Interviewer: An arginine, lying among the hydrophobic side chains of a few strands, is the most distinctive residue of this site. The target is small ribosomal subunit protein uS17 from Syntrophobacter fumaroxidans, and the binder is an antibody Fv.

Target: MEEQKSGRKTRVGRVLSNKMDKTVVVVVERLIHHPQYHKFIRRQNKFKAHDAQNACRVGDRVIIEESRPISKDKRWVVVQVLDKAVI

Starting binder: VH: EVQLVQSGAEVKKPGSSVKVSCKASGYTFKYYAMHWVRQAPGQGLEWIGEIIAVNDETNYNQKFKDRATLTVDKSTSTAYMELSSLRSEDTAVYYCARNSYNLKTHTLFAIWGQGTLVTVSS VL: DIQMTQSPSSVSASVGDRVTITCKASQGIGYYLAWYQQKPGKSPKLLIYATGNLMSGVPSRFSDSGSGTDFTLTISSLQPEDFATYFCQQSLGPTFTFGGGTKVEIK

Folding the sequences together gives this model.
Amino acid sequence: MEEQKSGRKTRVGRVLSNKMDKTVVVVVERLIHHPQYHKFIRRQNKFKAHDAQNACRVGDRVIIEESRPISKDKRWVVVQVLDKAVI
Amino acid sequence: EVQLVQSGAEVKKPGSSVKVSCKASGYTFKYYAMHWVRQAPGQGLEWIGEIIAVNDETNYNQKFKDRATLTVDKSTSTAYMELSSLRSEDTAVYYCARNSYNLKTHTLFAIWGQGTLVTVSS
Amino acid sequence: DIQMTQSPSSVSASVGDRVTITCKASQGIGYYLAWYQQKPGKSPKLLIYATGNLMSGVPSRFSDSGSGTDFTLTISSLQPEDFATYFCQQSLGPTFTFGGGTKVEIK
């Protein structure tokens, strides 16, 4: 079974930082519906994600998936690098 | 075994639309992007766009932005490419291709569908 | 968009010949270049990725070189199964563009 659990969240984001061993900080931009005005606002969230091979670089577009805590603040795993930042 | 199986050949009139399907098997569909590439007879390869299966995010070659629509159905692991306002120059073989997963390499097209011939003629 | 210019558009060669195909990018792409082989009626086949990385099962007579904007594919001793069209592709993104192709024909 390559599939983990139904209901695990997945996000597409950009690598903001790769300064830590096997860990990247990923920024995810989301549109949040404002229920009273029926308008959308942009919000950025930052996630620490496990990068087991240290393959990500700043600016890469990645897919991350929710996991059990891997370490203190790390609850996400990089599952795919979609494109690389221009060097 | 990873496979991409596309729908059959189509003959269309100018001004109409075509929707090509690409059924994926042998991998976790939501972890990948599906790409679409076309090849006119005797011509080179032209990238149309991509769709990221997890969130339906699309990126299009600017040439096709106003006419191409990429969608996925995660429940059936199927990607779709729709091209509207067809012209004779849209006659081509249309391929789906999955990006290859390798954290050290990037979007490479190691896995291709068999191709779908779309012929646009009056 | 990054334009990929490929030359020559065709080459006639004999079995055993050395064939060299060039590909030029309109801006620097580092080493993010891939080569594909396509036989008539077939889907493209990835040969080499990220400059210098041969796909499993690809014969060692295929090699490539280059970085930045100028890249080459070399077939050191052409075999009958190598008569095909070859494409380069920049794999940097965010769009992915191909060269115009080089048809290798038997003389």

Designer: All structures and binding outcomes here are computed, not measured. H: and L: mark the binder's heavy and light chains, and target residues have no prefix. Numbering runs sequentially along each chain.

Interviewer: What does the first step, H:K104P/L:F96Y, do to the interaction?

Designer: Nothing notable is predicted. The mutations sit in CDR-H3 and CDR-L3, but neither this variant nor the start docks reliably. The start remains the current lead.

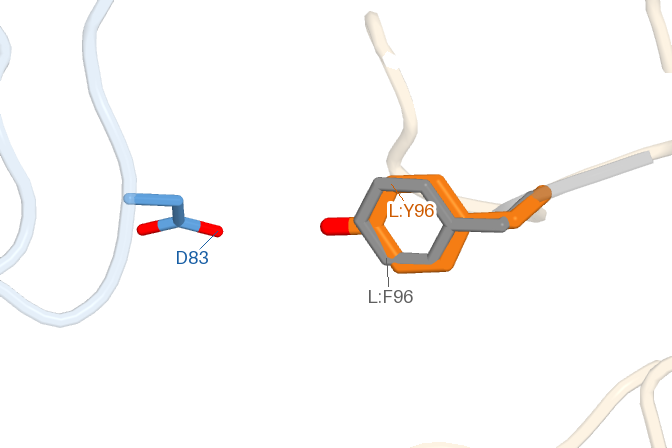
L:F96Y near D83, with the old binder laid onto the new pose; old side chains are gray, new ones orange and target residues blue. In every panel, a dashed line is a polar contact in that particular model; the description keeps to bonds found in a majority of the models.

Interviewer: Is H:K104P/H:H106K a better or worse candidate to order?

Designer: Worse; predicted binding drops. CDR-H3 gains a rigid proline and its lysine moves, but there is no dependable pose to explain the loss.

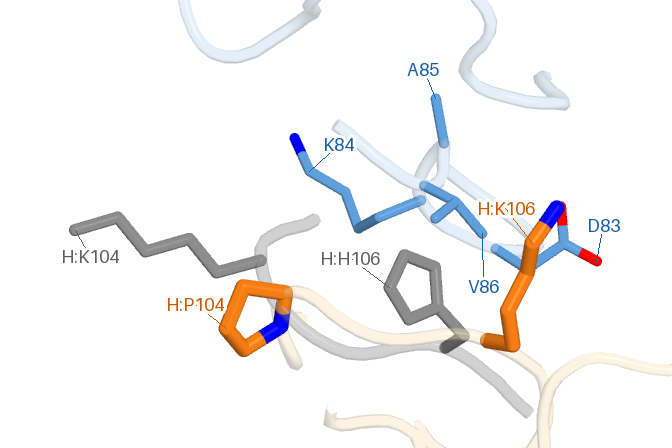
H:K104P/H:H106K near D83 through V86, with the old binder overlaid on the new pose.

Interviewer: Does it bind better with H:N55L/H:K104P?

Designer: No, worse, by prediction. A hydrophobic leucine in CDR-H2 accompanies the proline, and the binder's placement stays uncertain.

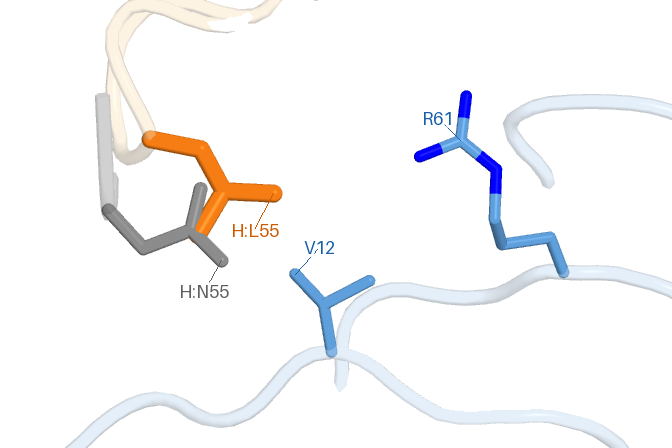
H:N55L with V12 and R61.

Interviewer: Does H:K104P/H:H106K/L:L33Q bind more tightly or more loosely?

Designer: More loosely, in the model. Adding a polar CDR-L1 residue to the CDR-H3 pair still yields no trustworthy contacts, so the start stays.

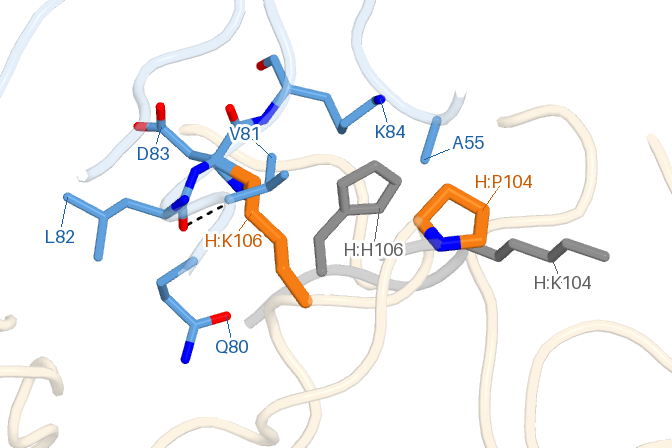
H:K104P/H:H106K with A55 and Q80 through K84.

Interviewer: How does H:N55L/H:H106K/H:F109R/L:P94Y stack up?

Designer: Far ahead in predicted binding, and it becomes the current lead. A credible pose appears. H:L55 rests against T10 and V12, a surface suited to leucine. H:K106 lies along Q53 and A55 and hydrogen-bonds to the Q53 backbone. L:Y94 in CDR-L3 grazes R61, while H:R109 in CDR-H3 makes no lasting contact. No single mutation can take the credit.

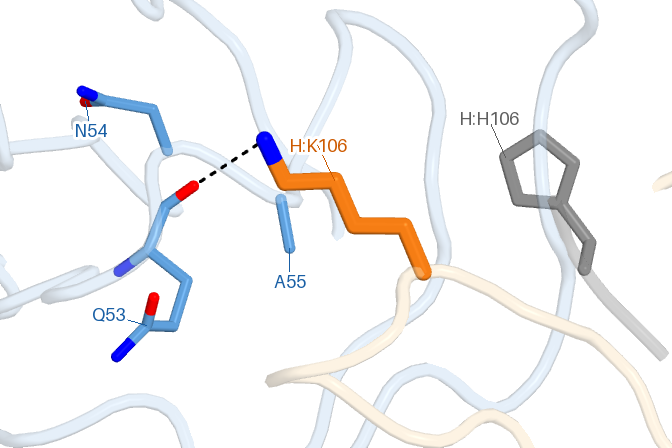
H:H106K near Q53, N54 and A55, with the old binder overlaid on the new pose.

Interviewer: Does L:L33Q/L:L92N weaken binding?

Designer: It is predicted to be equivalent, and isn't kept. L:33 stays off the target, and L:92 in CDR-L3 only brushes R14 as either residue. Elsewhere, the L:G93 backbone gains a hydrogen bond to R14, while H:V54 leaves I63.

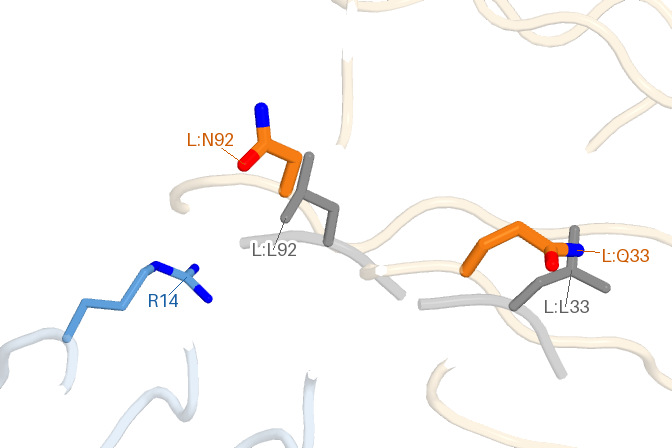
L:L33Q/L:L92N with R14.

Interviewer: What does L:L33Q/L:T51H/L:L54K do?

Designer: It slightly tightens the predicted interaction, and all three carry forward. None of the new side chains, in CDR-L1 and CDR-L2, holds a target contact, and L:51 loses its faint touch on V86. H:I52 gains packing against L82, so the benefit may be indirect.

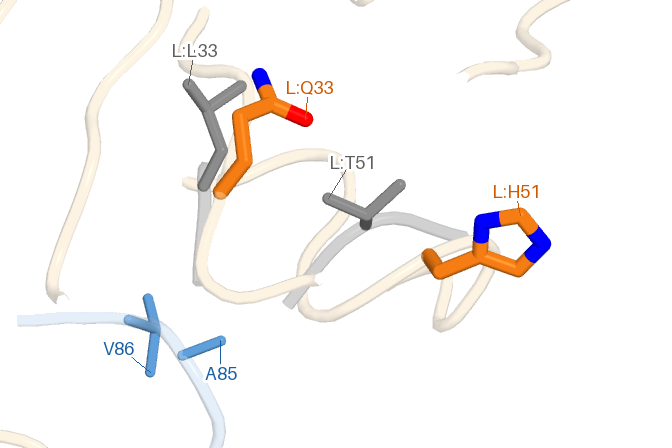
L:L33Q/L:T51H with A85 and V86.

Interviewer: Is H:N99H/L:Q33K/L:A50W better or worse than that lead?

Designer: Worse; computed binding falls. L:W50 packs against K84, which the alanine only grazes, but H:99 in CDR-H3 loses its light touch on L82. The pose shifts, separating H:I52 from V12 and breaking L:Y32's hydrogen bond to the G59 backbone. Those losses may outweigh the added packing.

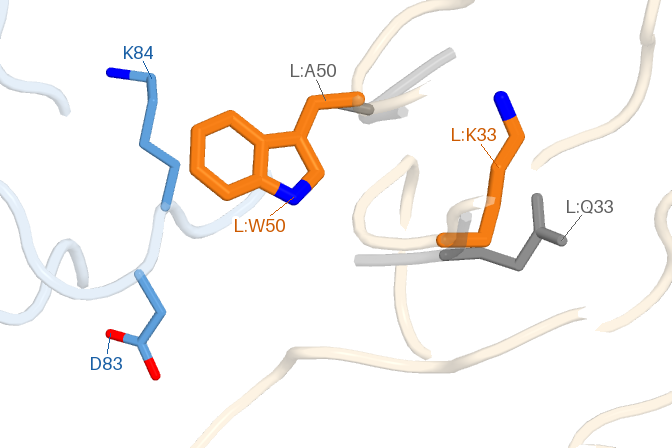
L:Q33K/L:A50W near D83 and K84, with the old binder overlaid on the new pose.

Interviewer: Does the current lead bind better with H:K104P/L:F96Y?

Designer: No, it is modelled as about the same, and the lead stands. L:F96 skims R61 and D83, whereas tyrosine, with its added hydroxyl, hydrogen-bonds to both. Proline keeps the lysine's packing against Q53, but H:L55 loses V12, possibly offsetting the new bonds.

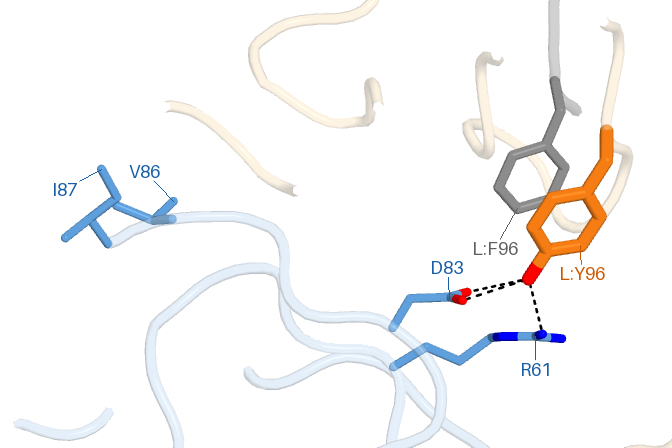
L:F96Y with R61, D83, V86 and I87.

Interviewer: Is H:F29H/H:A33L tighter or looser?

Designer: Looser, as predicted here. Both are in CDR-H1. H:H29 keeps only a faint contact with Q80, while H:L33 presses against R61 and D83 instead of grazing L82. The binder moves, and H:Y31 loses V79 and its hydrogen bond to E65. The larger leucine may be pushing the loop out of place.

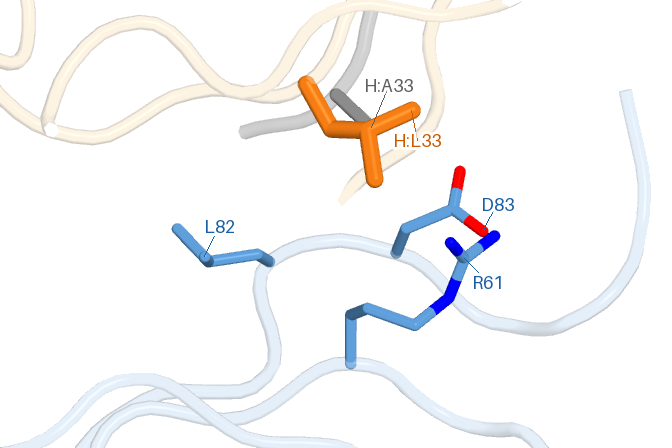
H:A33L near R61, L82 and D83, with the old binder overlaid on the new pose.

Interviewer: How does H:L55N/H:N99F/H:K104P/H:L108V compare?

Designer: Behind the lead in predicted binding. Asparagine reduces the packing against T10 and V12 to a brush with V12, and proline scarcely reaches Q53. H:F99 and H:V108 in CDR-H3 stay off the target. H:Y31 also loses I63 and Q80, and H:L103 loses V79, so the cost may be spread widely.

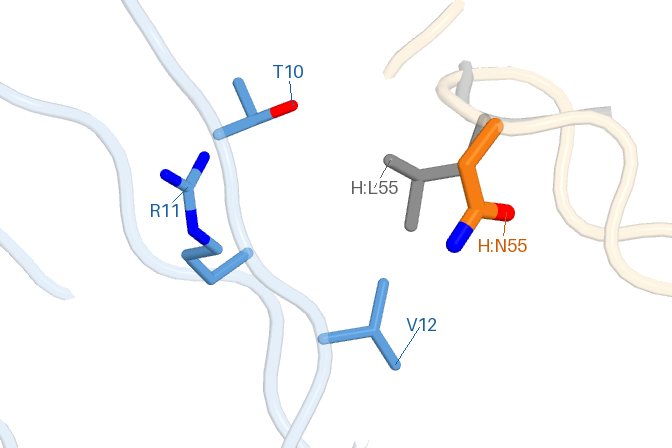
H:L55N with T10, R11 and V12.

Interviewer: Does H:H35F/L:Y32S/L:Y49Q make a weaker binder?

Designer: Yes, weaker in the model. L:Y32 in CDR-L1 covers G59 and A85 and bonds to the G59 backbone, which serine seems too short to do. Glutamine at framework position L:49 loses most of the ring's contact with K84, and H:35 in CDR-H1 no longer grazes R61. Losing the two tyrosines is a plausible cause.

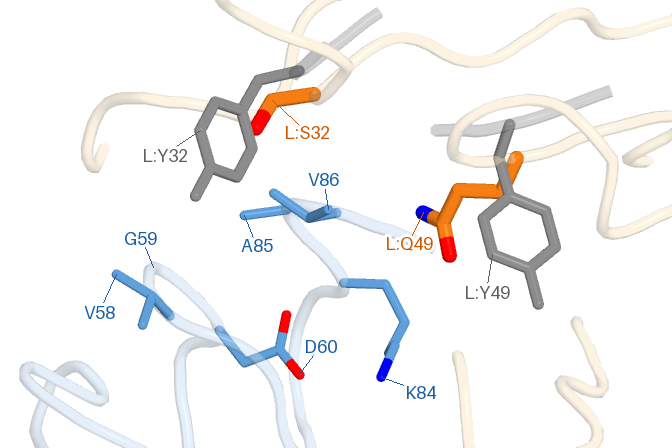
L:Y32S/L:Y49Q with G59, K84 and A85.

Interviewer: What does H:L55N/H:Y101F do to the interaction?

Designer: The predicted interaction holds, and the lead is unchanged. H:55 again loses packing. In CDR-H3, H:F101 keeps the backbone hydrogen bond to Q80 and the contacts with V81 and K84, adding I87 as the pose shifts. The hydroxyl looks dispensable, though the two mutations could offset each other.

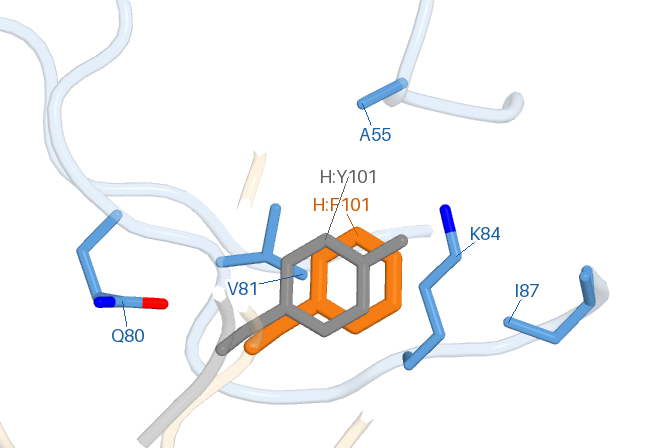
H:Y101F with Q80, V81, K84 and I87.

Interviewer: Would L:Y32W/L:Q33W/L:A50W be a better or worse one to order?

Designer: Worse; binding is expected to drop. L:W50 spreads across L82 through V86 and makes a backbone hydrogen bond with V86, while L:W33 finds no steady partner. L:W32 lies against R14 and G59 but loses the tyrosine's hydrogen bond. That loss, or crowding by three large rings, may outweigh the extra contact.

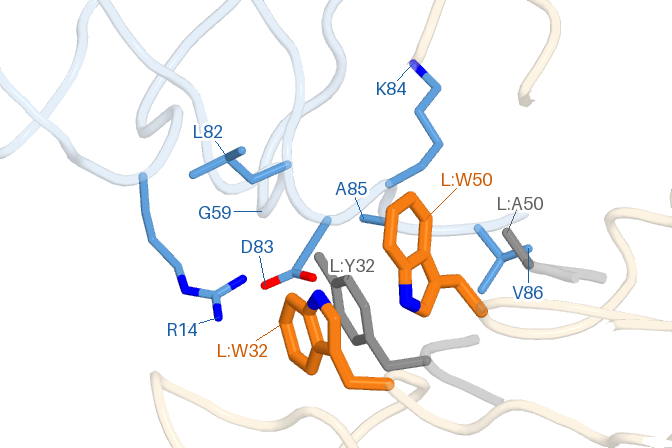
L:Y32W/L:A50W with R14, G59 and L82 through V86.

Interviewer: Does H:Y101H/L:Q33M improve binding?

Designer: No, the prediction is about the same, so it is set aside. Histidine preserves the tyrosine's contacts and adds a hydrogen bond to the V81 backbone, while L:M33 stays clear of the target. The pose moves, and L:Y32's bond to G59 and L:Y49's packing against K84 disappear, perhaps cancelling the gain.

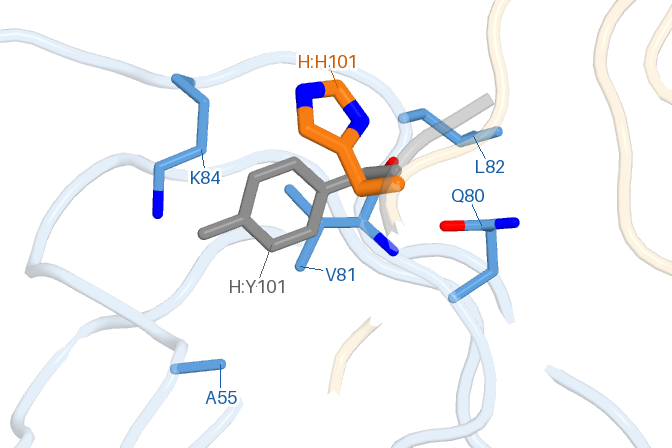
H:Y101H with Q80, V81 and K84.

Interviewer: Does H:Y101M/H:L103W/L:S91E bind more tightly or more loosely?

Designer: Far more loosely, by prediction, with no reliable pose left. In the lead, H:Y101 lies against V81 and K84, H:L103 in the same loop fits against V78 and V79, and L:S91 in CDR-L3 skims R14. Removing one ring or forcing a larger one against the valines could spoil the fit.

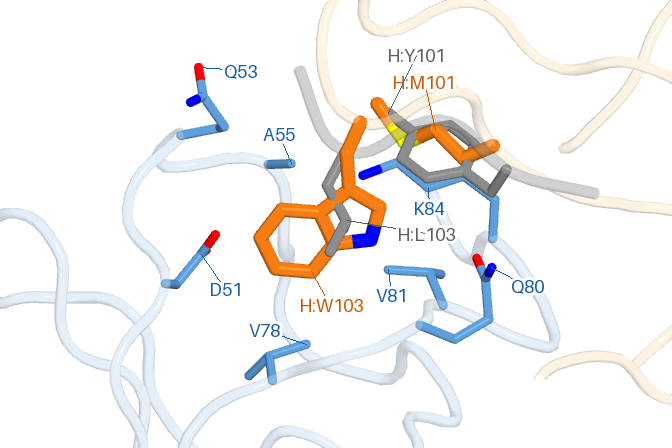
H:Y101M/H:L103W with V78, Q80, V81 and K84.

Interviewer: Where does H:A97L/H:L103Y stand against the lead?

Designer: Far behind in computed binding, and the docking becomes uncertain. Both aromatic replacements of H:L103 accompany large losses, suggesting limited room beside V78 and V79. However, H:A97 at the base of CDR-H3 has no stable target contact, and enlarging it could disturb the loop from within.

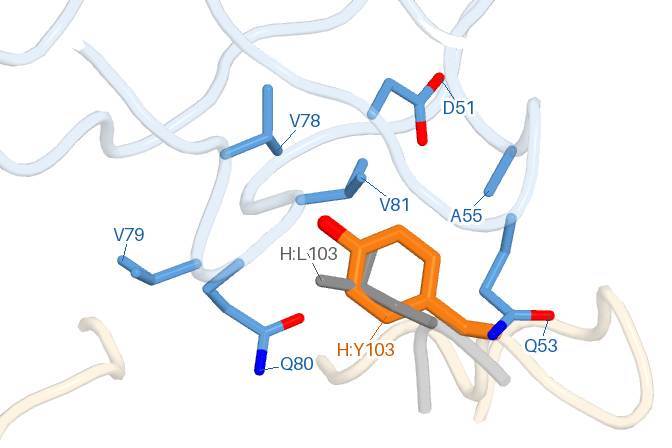
H:L103Y with A55, V78 and V79.

Interviewer: Is L:Q33L/L:K54L/L:Y94N a weaker binder?

Designer: Just equivalent in the model, and it isn't adopted. Neither restored leucine engages the target. L:N94 hydrogen-bonds to R61 where tyrosine packs against it, so either kind of contact may serve. Elsewhere, L:Y32 gains R14, while H:Y101 loses its bond to Q80.

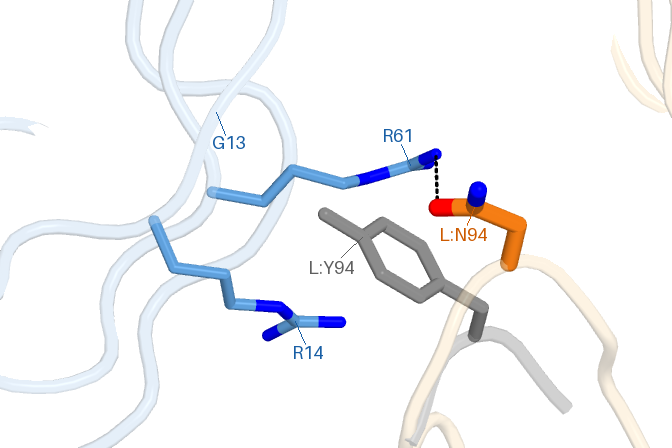
L:Y94N with G13, R14 and R61.

Interviewer: What does H:S100E/L:F96Y do?

Designer: It tightens the predicted interaction and becomes the current lead. L:Y96 again turns faint contacts into hydrogen bonds with R61 and D83, and H:V54 gains T10. H:E100 in CDR-H3 only grazes Q80, as serine does. The tyrosine is the visible explanation, but it gives no net gain alongside H:K104P, so the glutamate or the retained lysine may matter too.

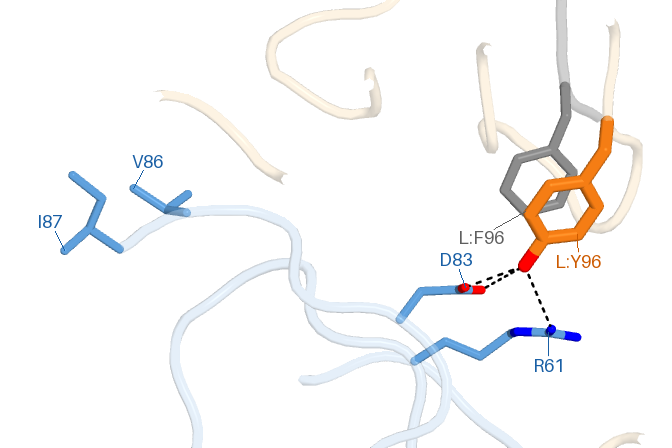
L:F96Y with R61, D83, V86 and I87.

Interviewer: Which design is best overall?

Designer: That one, carrying H:N55L/H:S100E/H:H106K/H:F109R and L:L33Q/L:T51H/L:L54K/L:P94Y/L:F96Y. It is predicted to bind far better than the start, with moderate confidence in its interface.

Its sequence is: VH: EVQLVQSGAEVKKPGSSVKVSCKASGYTFKYYAMHWVRQAPGQGLEWIGEIIAVLDETNYNQKFKDRATLTVDKSTSTAYMELSSLRSEDTAVYYCARNEYNLKTKTLRAIWGQGTLVTVSS VL: DIQMTQSPSSVSASVGDRVTITCKASQGIGYYQAWYQQKPGKSPKLLIYAHGNKMSGVPSRFSDSGSGTDFTLTISSLQPEDFATYFCQQSLGYTYTFGGGTKVEIK

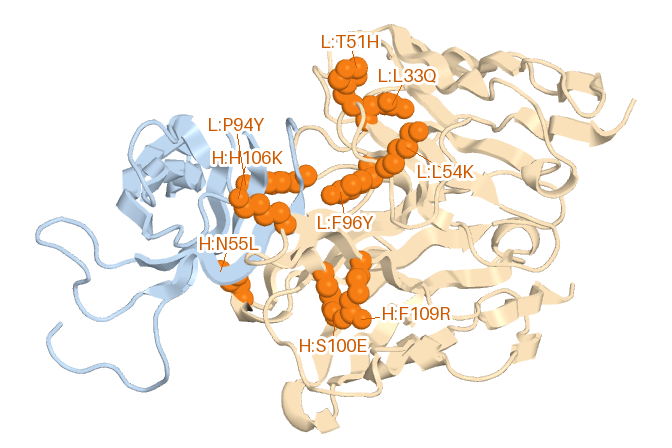
The final complex, with the target pale blue, the binder pale orange and side chains that differ from the start as orange spheres.

Interviewer: What does this target want from a binder?

Designer: The predictions favor surrounding that arginine, R61, with an acid at H:50 for a salt bridge, a tyrosine at L:96 that also bonds to D83, and tyrosine or asparagine at L:94. They favor aliphatic side chains at H:52, H:54 and H:55 over T10, V12, I63 and L82, although asparagine at H:55 can be tolerated.

In CDR-H3, they favor a ring at H:101 against V81 and K84, leucine at H:103 against V78 and V79, and lysine at H:106 reaching the Q53 backbone. Tyrosines complete the interface, with H:Y31 bonding to E65, L:Y32 bonding to G59 and L:Y49 resting against K84.

The warnings all come from combined mutations, but the predictions argue against aromatics at H:103 or H:99, tryptophan at L:50, extra bulk at H:33 and replacing L:Y32. Added contact in one place often comes with lost contact in another.